Scientist: The target is an NTF2 domain-containing protein from Agaricineae: MPPNSLPTFSHQKSLKESESTMSAAIVLPTLTNWTKNHITAIFQATNKADFTSSINAFLSDKASITLNGVKTSRAEFVSKVQAEKFDESGAVVSFISAVEVPKDGEQPVVAGSVGVSYNAIVAEGIVIRDAAITRQVTASVNVVIEQDPDVPKPPPSPIHGFFDGRRVMSLNQVSIEGPVPTQSA

The starting binder is a nanobody: QVQLQESGGGLVQPGGSLRLSCAASGFTLGKSRMYWVRQAPEKGLEWVSTISAYEGTTYYADSVKGRFTVSRDNAKNTLYLQMNSLKPEDAAQYYCAKNKGDGGKPGDYYRGQGTQVTVSS

Folding the sequences together gives this model.
């Protein structure tokens, strides 16, 4: 008998304490939601500028990366992701599962580890019978997220805005791509 | 500047074999997903085969599985399609293709001029 889904107690309590202490402060996403949002933005990018911006908002310049069991430079990983997913029609990302381990349970949005698994359906620029060729990327990825001191902090401003200096410092991914099964592919 | 040049087509009898080549320039072929597609007269474009970037995993349309093999030589920046046990329905103009990427739309992709495969007794 599987247990109940675990409550994210530290999420709820920490967020409320942050709001109370900082009065009218903007609440940053959880590490899990932050991870999901950035992966989604990378797959949804439809041009090089948006893709590059999405990668830079996700990966530290100094990120260490392992892909399919092979240590991979940041530049090579980015080139591979760009070559495999980049197209003009966008992508649909579906997350299957997530696990989050904050570095400090009393500061659960500051730093920690997230494991996610997901499918992405990617449309290609090549069109067959008025439909783009599609493919499926299936991935399991573990990331270590920290406050990156190399990300410049903007000066205080009366214009409403917020700063999120969190970046992936370590990424370990296993992934495969293939055609979408034929029922509606 | 991306360029793709297909070659190796010709006339062959049913059951025969041909090997198509696609010479690529302006990009690193082994770092790109590459496609073979074909178009017969008065028919739409049909997907034939894919080879993935980096790992080189291969995929085939059901109509060609077991008869066609896609491969590449990254040192020569060249993609190949080995076609065995050819059938009359394989007759078509064959193209290698890749996505354009940045700023493209559905329907925007690179392909060469194609190479004609004719299968007749």
């Amino acid at each position: 008998m599987p247990p109940n889904s675990l409550p994210t107690f530290s999420h709820q309590k920490s967020l409320k304490e942050s709001e109370s202490t900082m009065s009218a402060a903007i609440v940053l996403p959880t590490l899990t939601n932050w991870t999901k949002n950035h992966i989604t933005a990378i797959f949804q990018a439809t041009n090089k500028a948006d893709f590059t911006s999405s990668i830079n908002a996700f990966l530290s310049d100094k990120a260490s990366i392992t892909l399919n069991g092979v240590k991979t430079s940041r530049a090579e990983f980015v080139s591979k992701v760009q070559a495999e997913k980049f197209d003009e029609s966008g992508a649909v990302v579906s997350f299957i599962s997530a696990v989050e381990v904050p570095k400090d349970g009393e500061q659960p949005v500051v730093a920690g580890s997230v494991g996610v698994s997901y499918n992405a359906i990617v449309a290609e620029g090549i069109v067959i019978r008025d439909a783009a060729i599609t493919r499926q990327v299936t991935a399991s990825v573990n990331v270590v997220i920290e406050q990156d001191p190399d990300v410049p902090k903007p000066p205080p401003s009366p214009i409403h805005g917020f700063f999120d200096g969190r970046r992936v410092m370590s990424l370990n991914q296993v992934s495969i791509e293939g055609p979408v099964p034929t029922q509606s592919a | 500047q991306v360029q793709l040049q297909e070659s190796g087509g010709g006339l062959v009898q049913p059951g025969g074999s041909l090997r198509l080549s696609c010479a690529a320039s302006g990009f690193t072929l082994g770092k790109s997903r590459m496609y073979w597609v074909r178009q017969a007269p008065e028919k739409g474009l049909e997907w034939v085969s894919t080879i993935s970037a980096y790992e080189g995993t291969t995929y085939y349309a059901d109509s060609v599985k077991g008869r066609f093999t896609v491969s590449r030589d990254n040192a020569k920046n060249t993609l190949y399609l080995q076609m065995n046990s050819l059938k009359p329905e394989d007759a078509a103009q064959y193209y290698c293709a890749k996505n354009k990427g940045d700023g493209g739309k559905p329907g925007d992709y690179y392909r060469g001029q194609g190479t004609q495969v004719t299968v007749s007794s």

Where do they meet?

Colleague: Numbering each chain sequentially, the site includes the target's acidic E84, E124 and E177, a loop carrying hydrophobic I126 and I128, and a patch around N47 and K48. All structures and binding outcomes here are computed, not measured.

Scientist: The binder's G30, in CDR1, makes no steady target contact. Assuming G30N were built, would it beat the starting design?

Colleague: Probably not; they're predicted to be even. Binder Y54 picks up target A83, but the asparagine finds no lasting partner, which may explain the tie. The starting design remains the current lead.

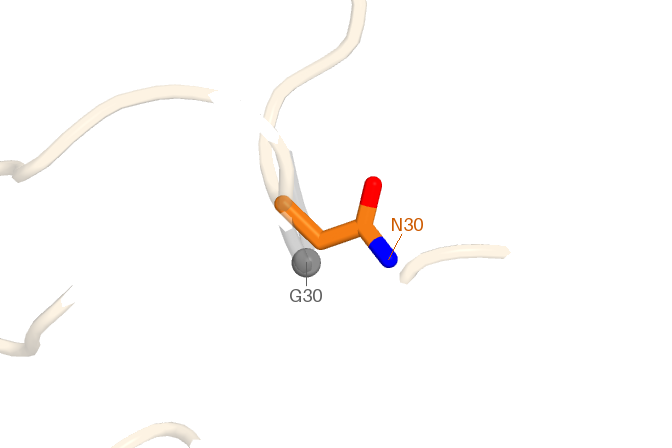
G30N, with no target residue near enough to draw; close-ups show old side chains in gray, new ones in orange and target residues in blue. These views use one predicted model apiece and draw its polar contacts as dashes; the text counts only contacts that most of the models share.

Scientist: E55 in CDR2 only grazes target N68 and K80. Can you tell me whether E55K improves affinity?

Colleague: No, predicted affinity drops, and the binder has no reliable placement. Reversing the charge near target K80 may cause repulsion.

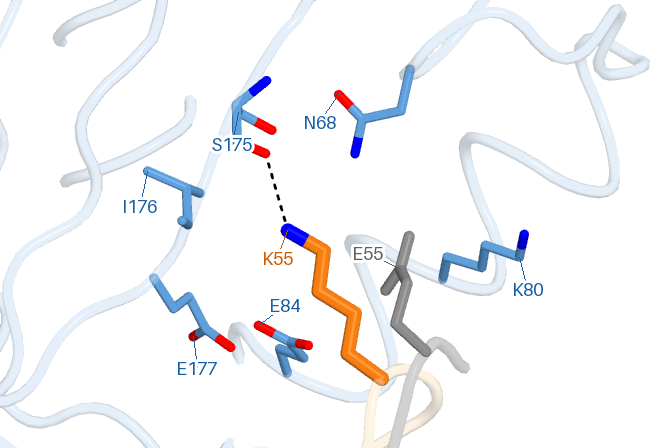
E55K with target N68, K80, E84 and E177.

Scientist: R33 in CDR1 forms salt bridges with target E124 and E177. In CDR3, G104's backbone hydrogen-bonds to target E88, which K105 brushes. R33Y+G104I+K105N: keep or toss?

Colleague: Either; predicted binding is about the same, so the current lead stays. The pose shifts: Y33 hydrogen-bonds to target R135 and E177, I104 lies against target T46, N47, K48, F51 and K85, and N105 hardly engages. The new contacts may offset the lost salt bridges.

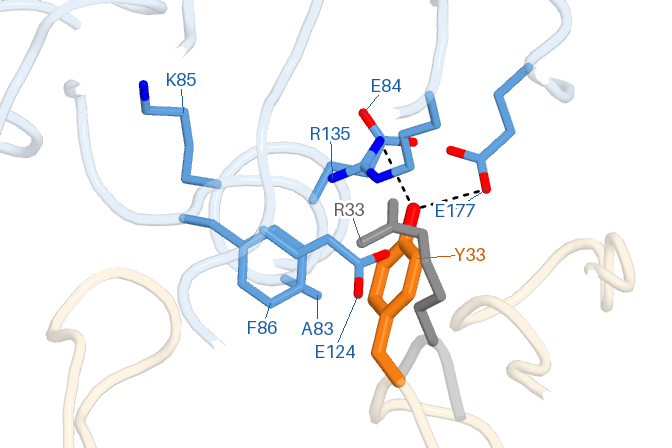
R33Y with target E84, E124, R135 and E177.

Scientist: In CDR3, K98 skims target I126, while N99 hydrogen-bonds to target E124 and the backbone of G125 and I126. If K98Q+N99V went in, would the complex be more or less stable?

Colleague: Less stable, as modelled. Q98 has no steady contact, and V99 rests on target G125 and I126. Valine's side chain cannot hydrogen-bond, a plausible cost, though the two changes aren't separated.

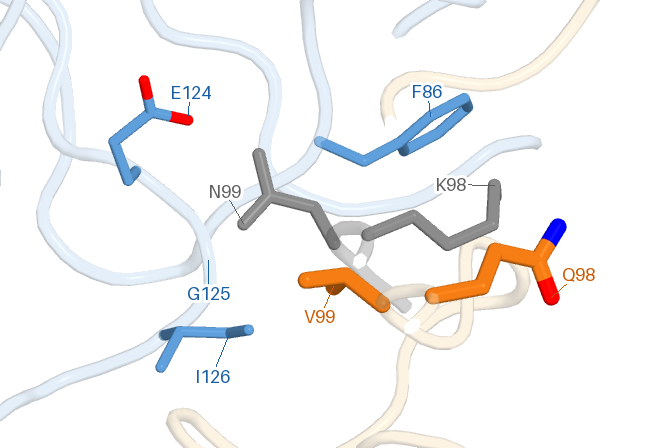
K98Q+N99V with target F86, E124, G125 and I126.

Scientist: R33 has its salt bridges; in CDR3, D102 touches target N47 and K48, and D108 grazes target G125. Would R33K+D102S+D108E beat the current lead?

Colleague: Probably not; it's predicted to fall far short. No dependable pose emerges to show why, even though two of the changes preserve charge.

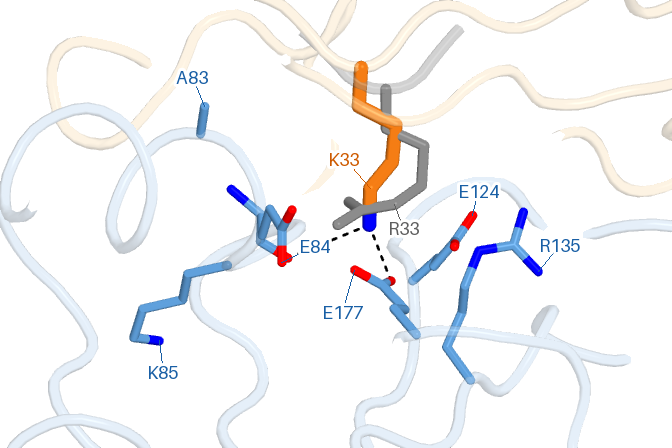
R33K with target E84, E124, R135 and E177.

Scientist: Target E177 pairs with binder R33 and meets CDR2 too: S52 brushes it, and Y59 hydrogen-bonds to its backbone. Does R33Y+S52T+Y59D improve affinity?

Colleague: No, computed affinity drops sharply, leaving the pose uncertain. R33Y was tolerated in other company, so one suspect is Y59D, which puts an acid near target E177.

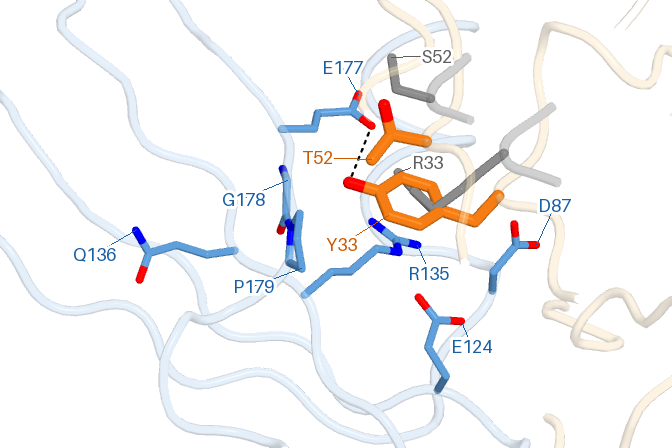
R33Y+S52T with target E124, R135, E177 and P179.

Scientist: In CDR3, G103 barely reaches target T46 and E88, G104 bonds to that E88, and Y109 leans on target I126. G103F+G104S+Y109F: keep or toss?

Colleague: Keep; predicted binding improves, making this the current lead. F103 nestles among target T46, N47, K48, F51, K85 and D87. S104 makes backbone hydrogen bonds with target F86 and E88, and F109 stays on target I126. Burying an aromatic ring where glycine offered no side chain probably helps, but the gain belongs to all three changes together.

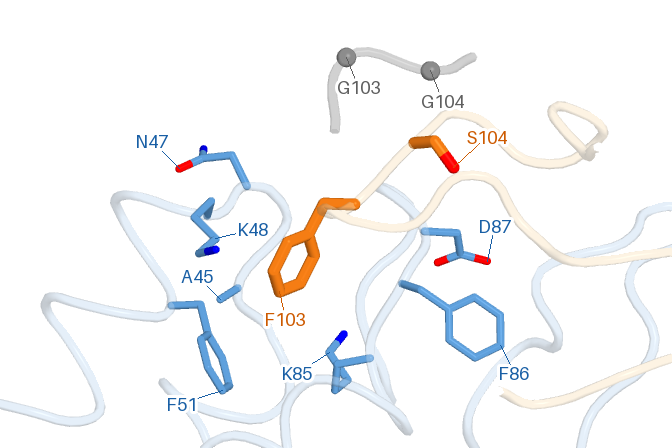
G103F+G104S with target N47, K48, F51, K85 and F86, the old binder laid onto the new pose.

Scientist: Now F103 occupies that patch, and S52 still grazes target E177. With S52R+F103G, would the complex be more or less stable?

Colleague: Much less stable, by prediction, with no trustworthy pose. Removing the ring probably sacrifices its packing, although a bulky arginine at 52 could also disrupt the fit.

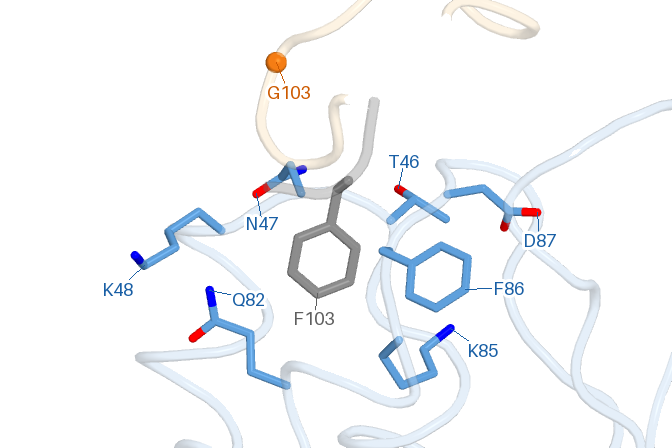
F103G with target T46, N47, K48 and K85, the variant laid onto the earlier design's pose.

Scientist: Y35 in CDR1 hydrogen-bonds to target E124 and the G125 backbone, and K105 rests against target E88. If built, would Y35M+K105L bind better than the current lead?

Colleague: Probably not; it's expected to be far weaker. M35 retains only contact with target I126, and L105 scarcely touches the target. Losing tyrosine's hydroxyl and its hydrogen bonds is a likely contributor.

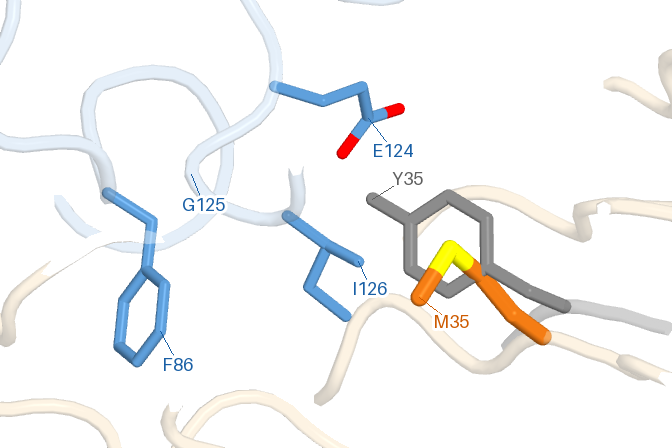
Y35M with target F86, E124, G125 and I126.

Scientist: S32 in CDR1 has no steady contact, and G107 in CDR3 now just skims target G125 and V127. Does affinity improve with S32N+G107I?

Colleague: Yes, predicted affinity improves, and this becomes the current lead. Neither new residue holds on to the target, so their contacts don't explain it. Elsewhere, framework L45 gains contact with target I128 and a backbone hydrogen bond to target R129, while binder E46 loses its salt bridge to that arginine.

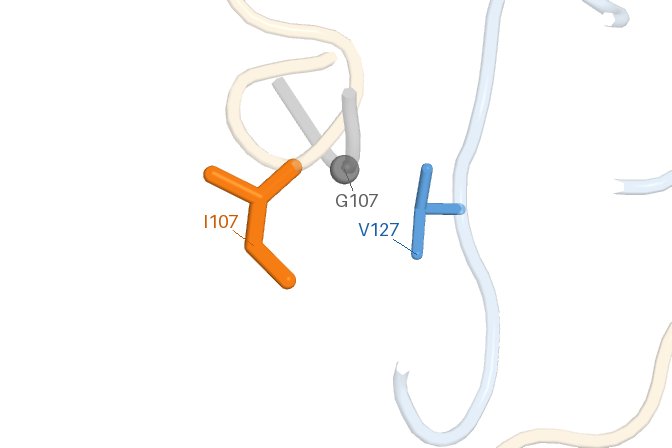
G107I with target V127.

Scientist: Y35 bonds to target E124 and G125, A53 in CDR2 brushes target A83 and E84, and Y59 lies along target R135 and E177 through P179. Y35L+A53R+Y59L: keep or toss?

Colleague: Toss; modelled binding worsens greatly, and the pose is unresolved. The leucines cannot replace the tyrosines' hydrogen bonds, and arginine may crowd the target helix. Any of these could contribute.

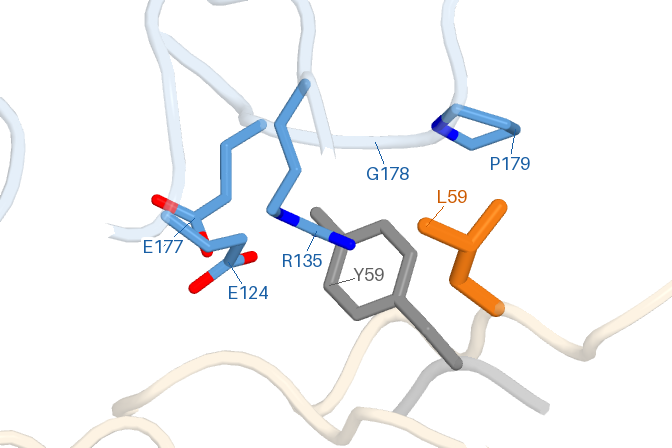
Y59L with target R135, E177, G178 and P179.

Scientist: Binder D102 now forms a salt bridge with target K48. If D102Q went in, would the complex be more or less stable?

Colleague: More stable, the prediction says, so this is the current lead. Q102 gives up the salt bridge and settles against target Q82 and A83, while binder Y54 gains target S79 and A83. The longer, neutral side chain seems to suit this helix. An exposed salt bridge can be worth little, because water competes for both charges.

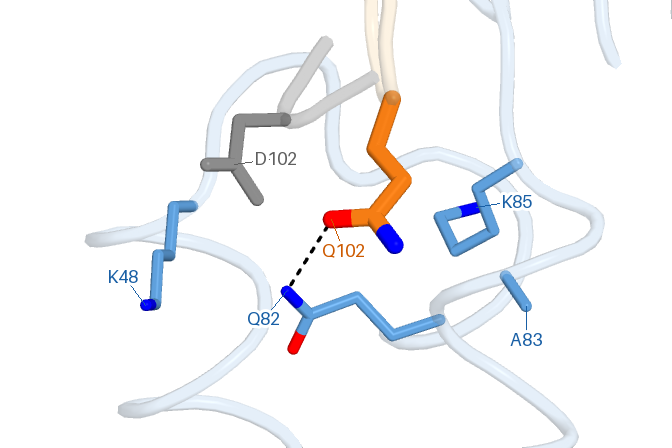
D102Q with target K48, Q82, A83 and K85.

Scientist: Y54 in CDR2 covers target S79, K80 and A83. P106 in CDR3 touches target D87, I126 and V127, sharing a backbone hydrogen bond with the last, and F109 meets target I126. Would Y54F+P106S+F109Y beat the current lead?

Colleague: Probably not; it's computed to fall far short. F54 loses target A83, S106 only grazes target D87 and E88, and Y109 keeps target I126. The largest local loss is at 106, suggesting that proline's rigid ring helps seat CDR3 on the target loop.

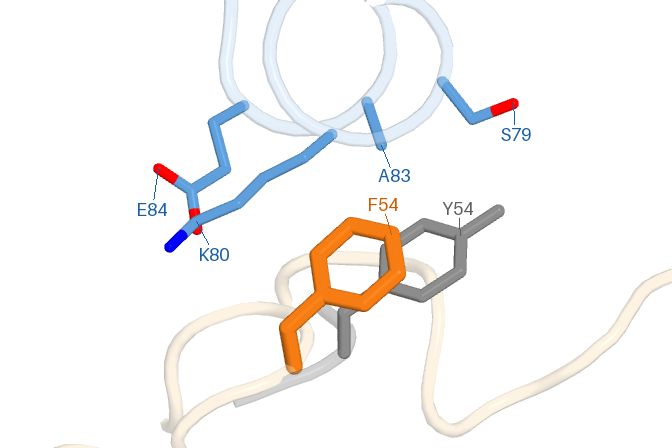
Y54F with target S79, K80, A83 and E84.

Scientist: R33 now pairs with target E84, E124 and E177, Y35 bonds to target E124 and G125, and I107 brushes target V127. Can you tell me whether R33L+Y35F+I107F improves affinity?

Colleague: No, predicted affinity drops steeply, with no convincing pose. Stripping both the charge and the hydroxyl probably leaves the target's acids facing groups that cannot bond with them.

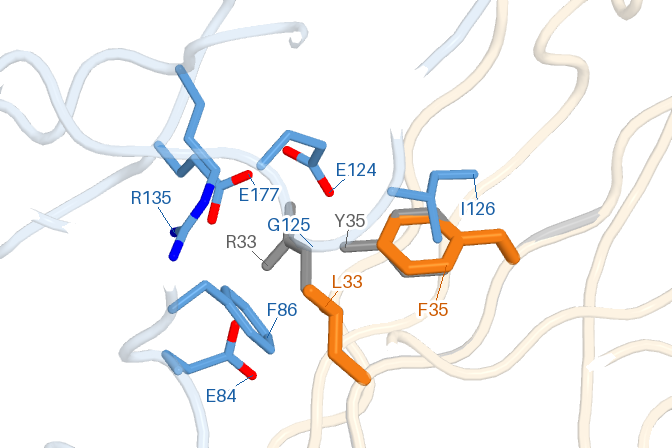
R33L+Y35F with target E84, E124, G125 and E177, the variant laid onto the earlier design's pose.

Scientist: Start again from those R33 and Y35 contacts, with S52 just reaching target E84. R33Y+Y35F+S52Y: keep or toss?

Colleague: Toss; expected binding is far worse, and the binder again can't be placed reliably. The same loss of charge and hydroxyl may be responsible, perhaps with crowding at 52.

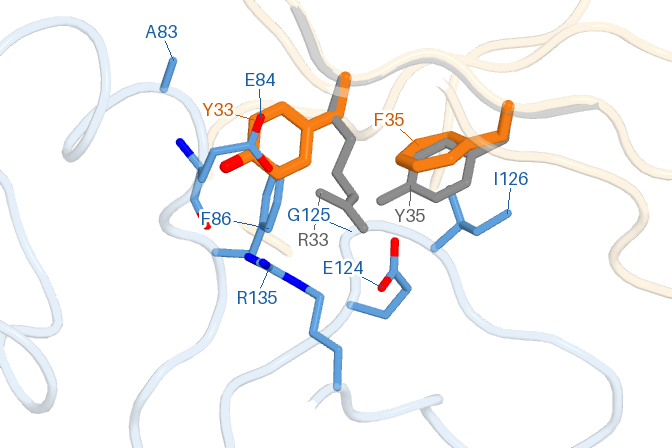
R33Y+Y35F with target E84, F86, E124 and R135, the variant laid onto the earlier design's pose.

Scientist: N99 sits against target F86 and G125, hydrogen-bonding to the latter's backbone. Would N99D make the complex more or less stable?

Colleague: Less stable, as modelled. D99 keeps both neighbours but loses the hydrogen bond, and binder R33 loses its salt bridge to target E84. Aspartate lacks asparagine's donor group, and its charge is probably unwelcome near the target's acids.

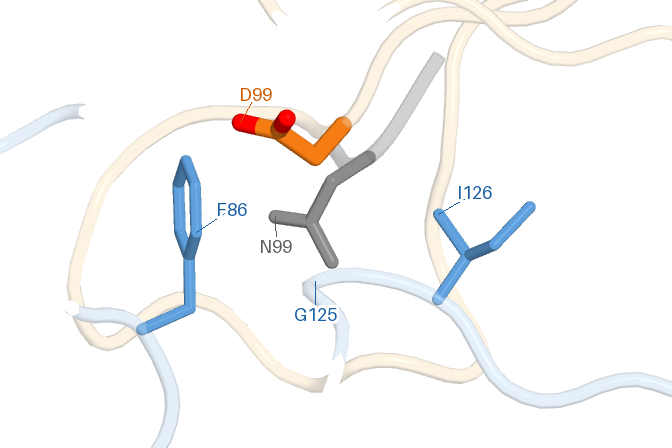
N99D with target F86, G125 and I126.

Scientist: Besides its salt bridges, R33 lies against target F86 and R135. Assuming R33N alone were built, would it beat the current lead?

Colleague: Probably not; it's predicted to be far weaker. N33 manages only a hydrogen bond to the backbone of target A83. Asparagine is neutral and seems too short to span the site as arginine does, or as tyrosine did in the earlier tie.

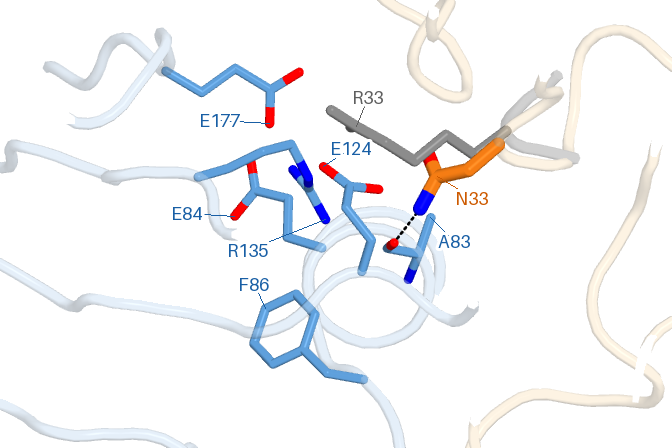
R33N with target A83, E84, E124 and E177.

Scientist: Back at N99, with its hydrogen bond to the backbone of target G125, does N99H improve affinity?

Colleague: No, computed affinity drops a long way. H99 still touches target F86 and G125, but without that bond, and binder R33, Y35 and L45 each lose some packing. The bulkier ring may unsettle the interface. Valine, aspartate and histidine all lack the backbone bond here, which suggests it matters.

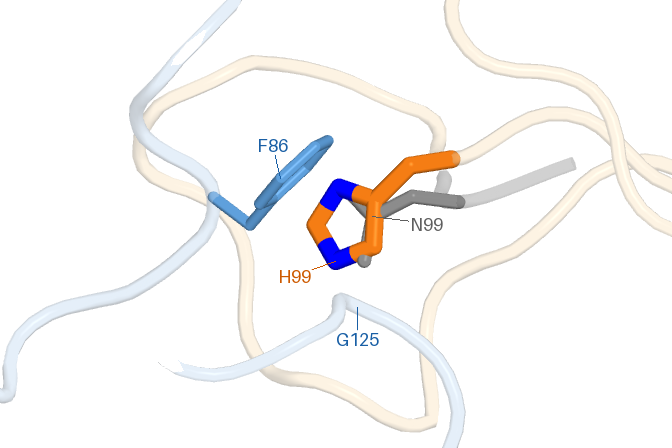
N99H with target F86 and G125.

Scientist: Which design comes out best overall?

Colleague: The one carrying S32N+D102Q+G103F+G104S+G107I+Y109F. It has a confidently modelled interface and is predicted to bind far better than the start: QVQLQESGGGLVQPGGSLRLSCAASGFTLGKNRMYWVRQAPEKGLEWVSTISAYEGTTYYADSVKGRFTVSRDNAKNTLYLQMNSLKPEDAAQYYCAKNKGQFSKPIDFYRGQGTQVTVSS

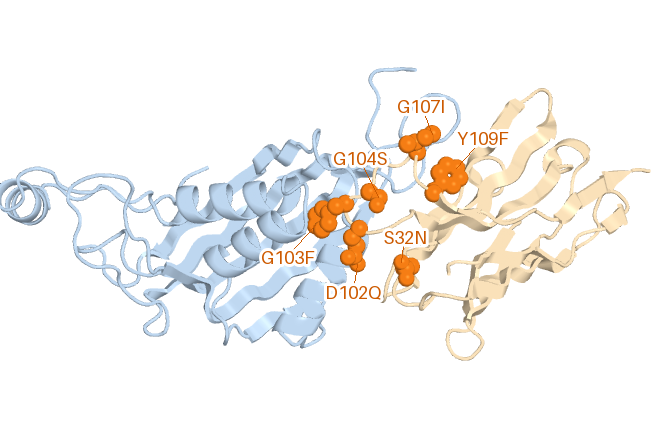
The final complex, with the target pale blue, the binder pale orange and side chains that differ from the start as orange spheres.

Scientist: So what does this target want from a binder?

Colleague: The predictions favor a precise polar centre. Binder R33 supplies a long, positive side chain for target E84, E124 and E177. Y35 offers a hydroxyl to target E124 and the G125 backbone, and N99 adds a small, neutral amide for that same backbone.

Around it, they favor close packing: aromatic F103 in the target patch around F51 and K85, neutral Q102 and aromatic Y54 on the target helix near A83, and P106 and F109 against target I126. Hydrophobic framework residues V37, L45 and W47 cover target I128. The evidence is most direct at binder positions 33, 99 and 102, which were changed alone; the other preferences rest on grouped changes or contacts.

They argue against a short side chain at 33, an acid or a ring at 99, and lysine at 55, where the binder's glutamate ends up paired with target K80. Every design that replaces binder Y35, Y59, F103 or P106 is also predicted to bind far worse, though always alongside other changes.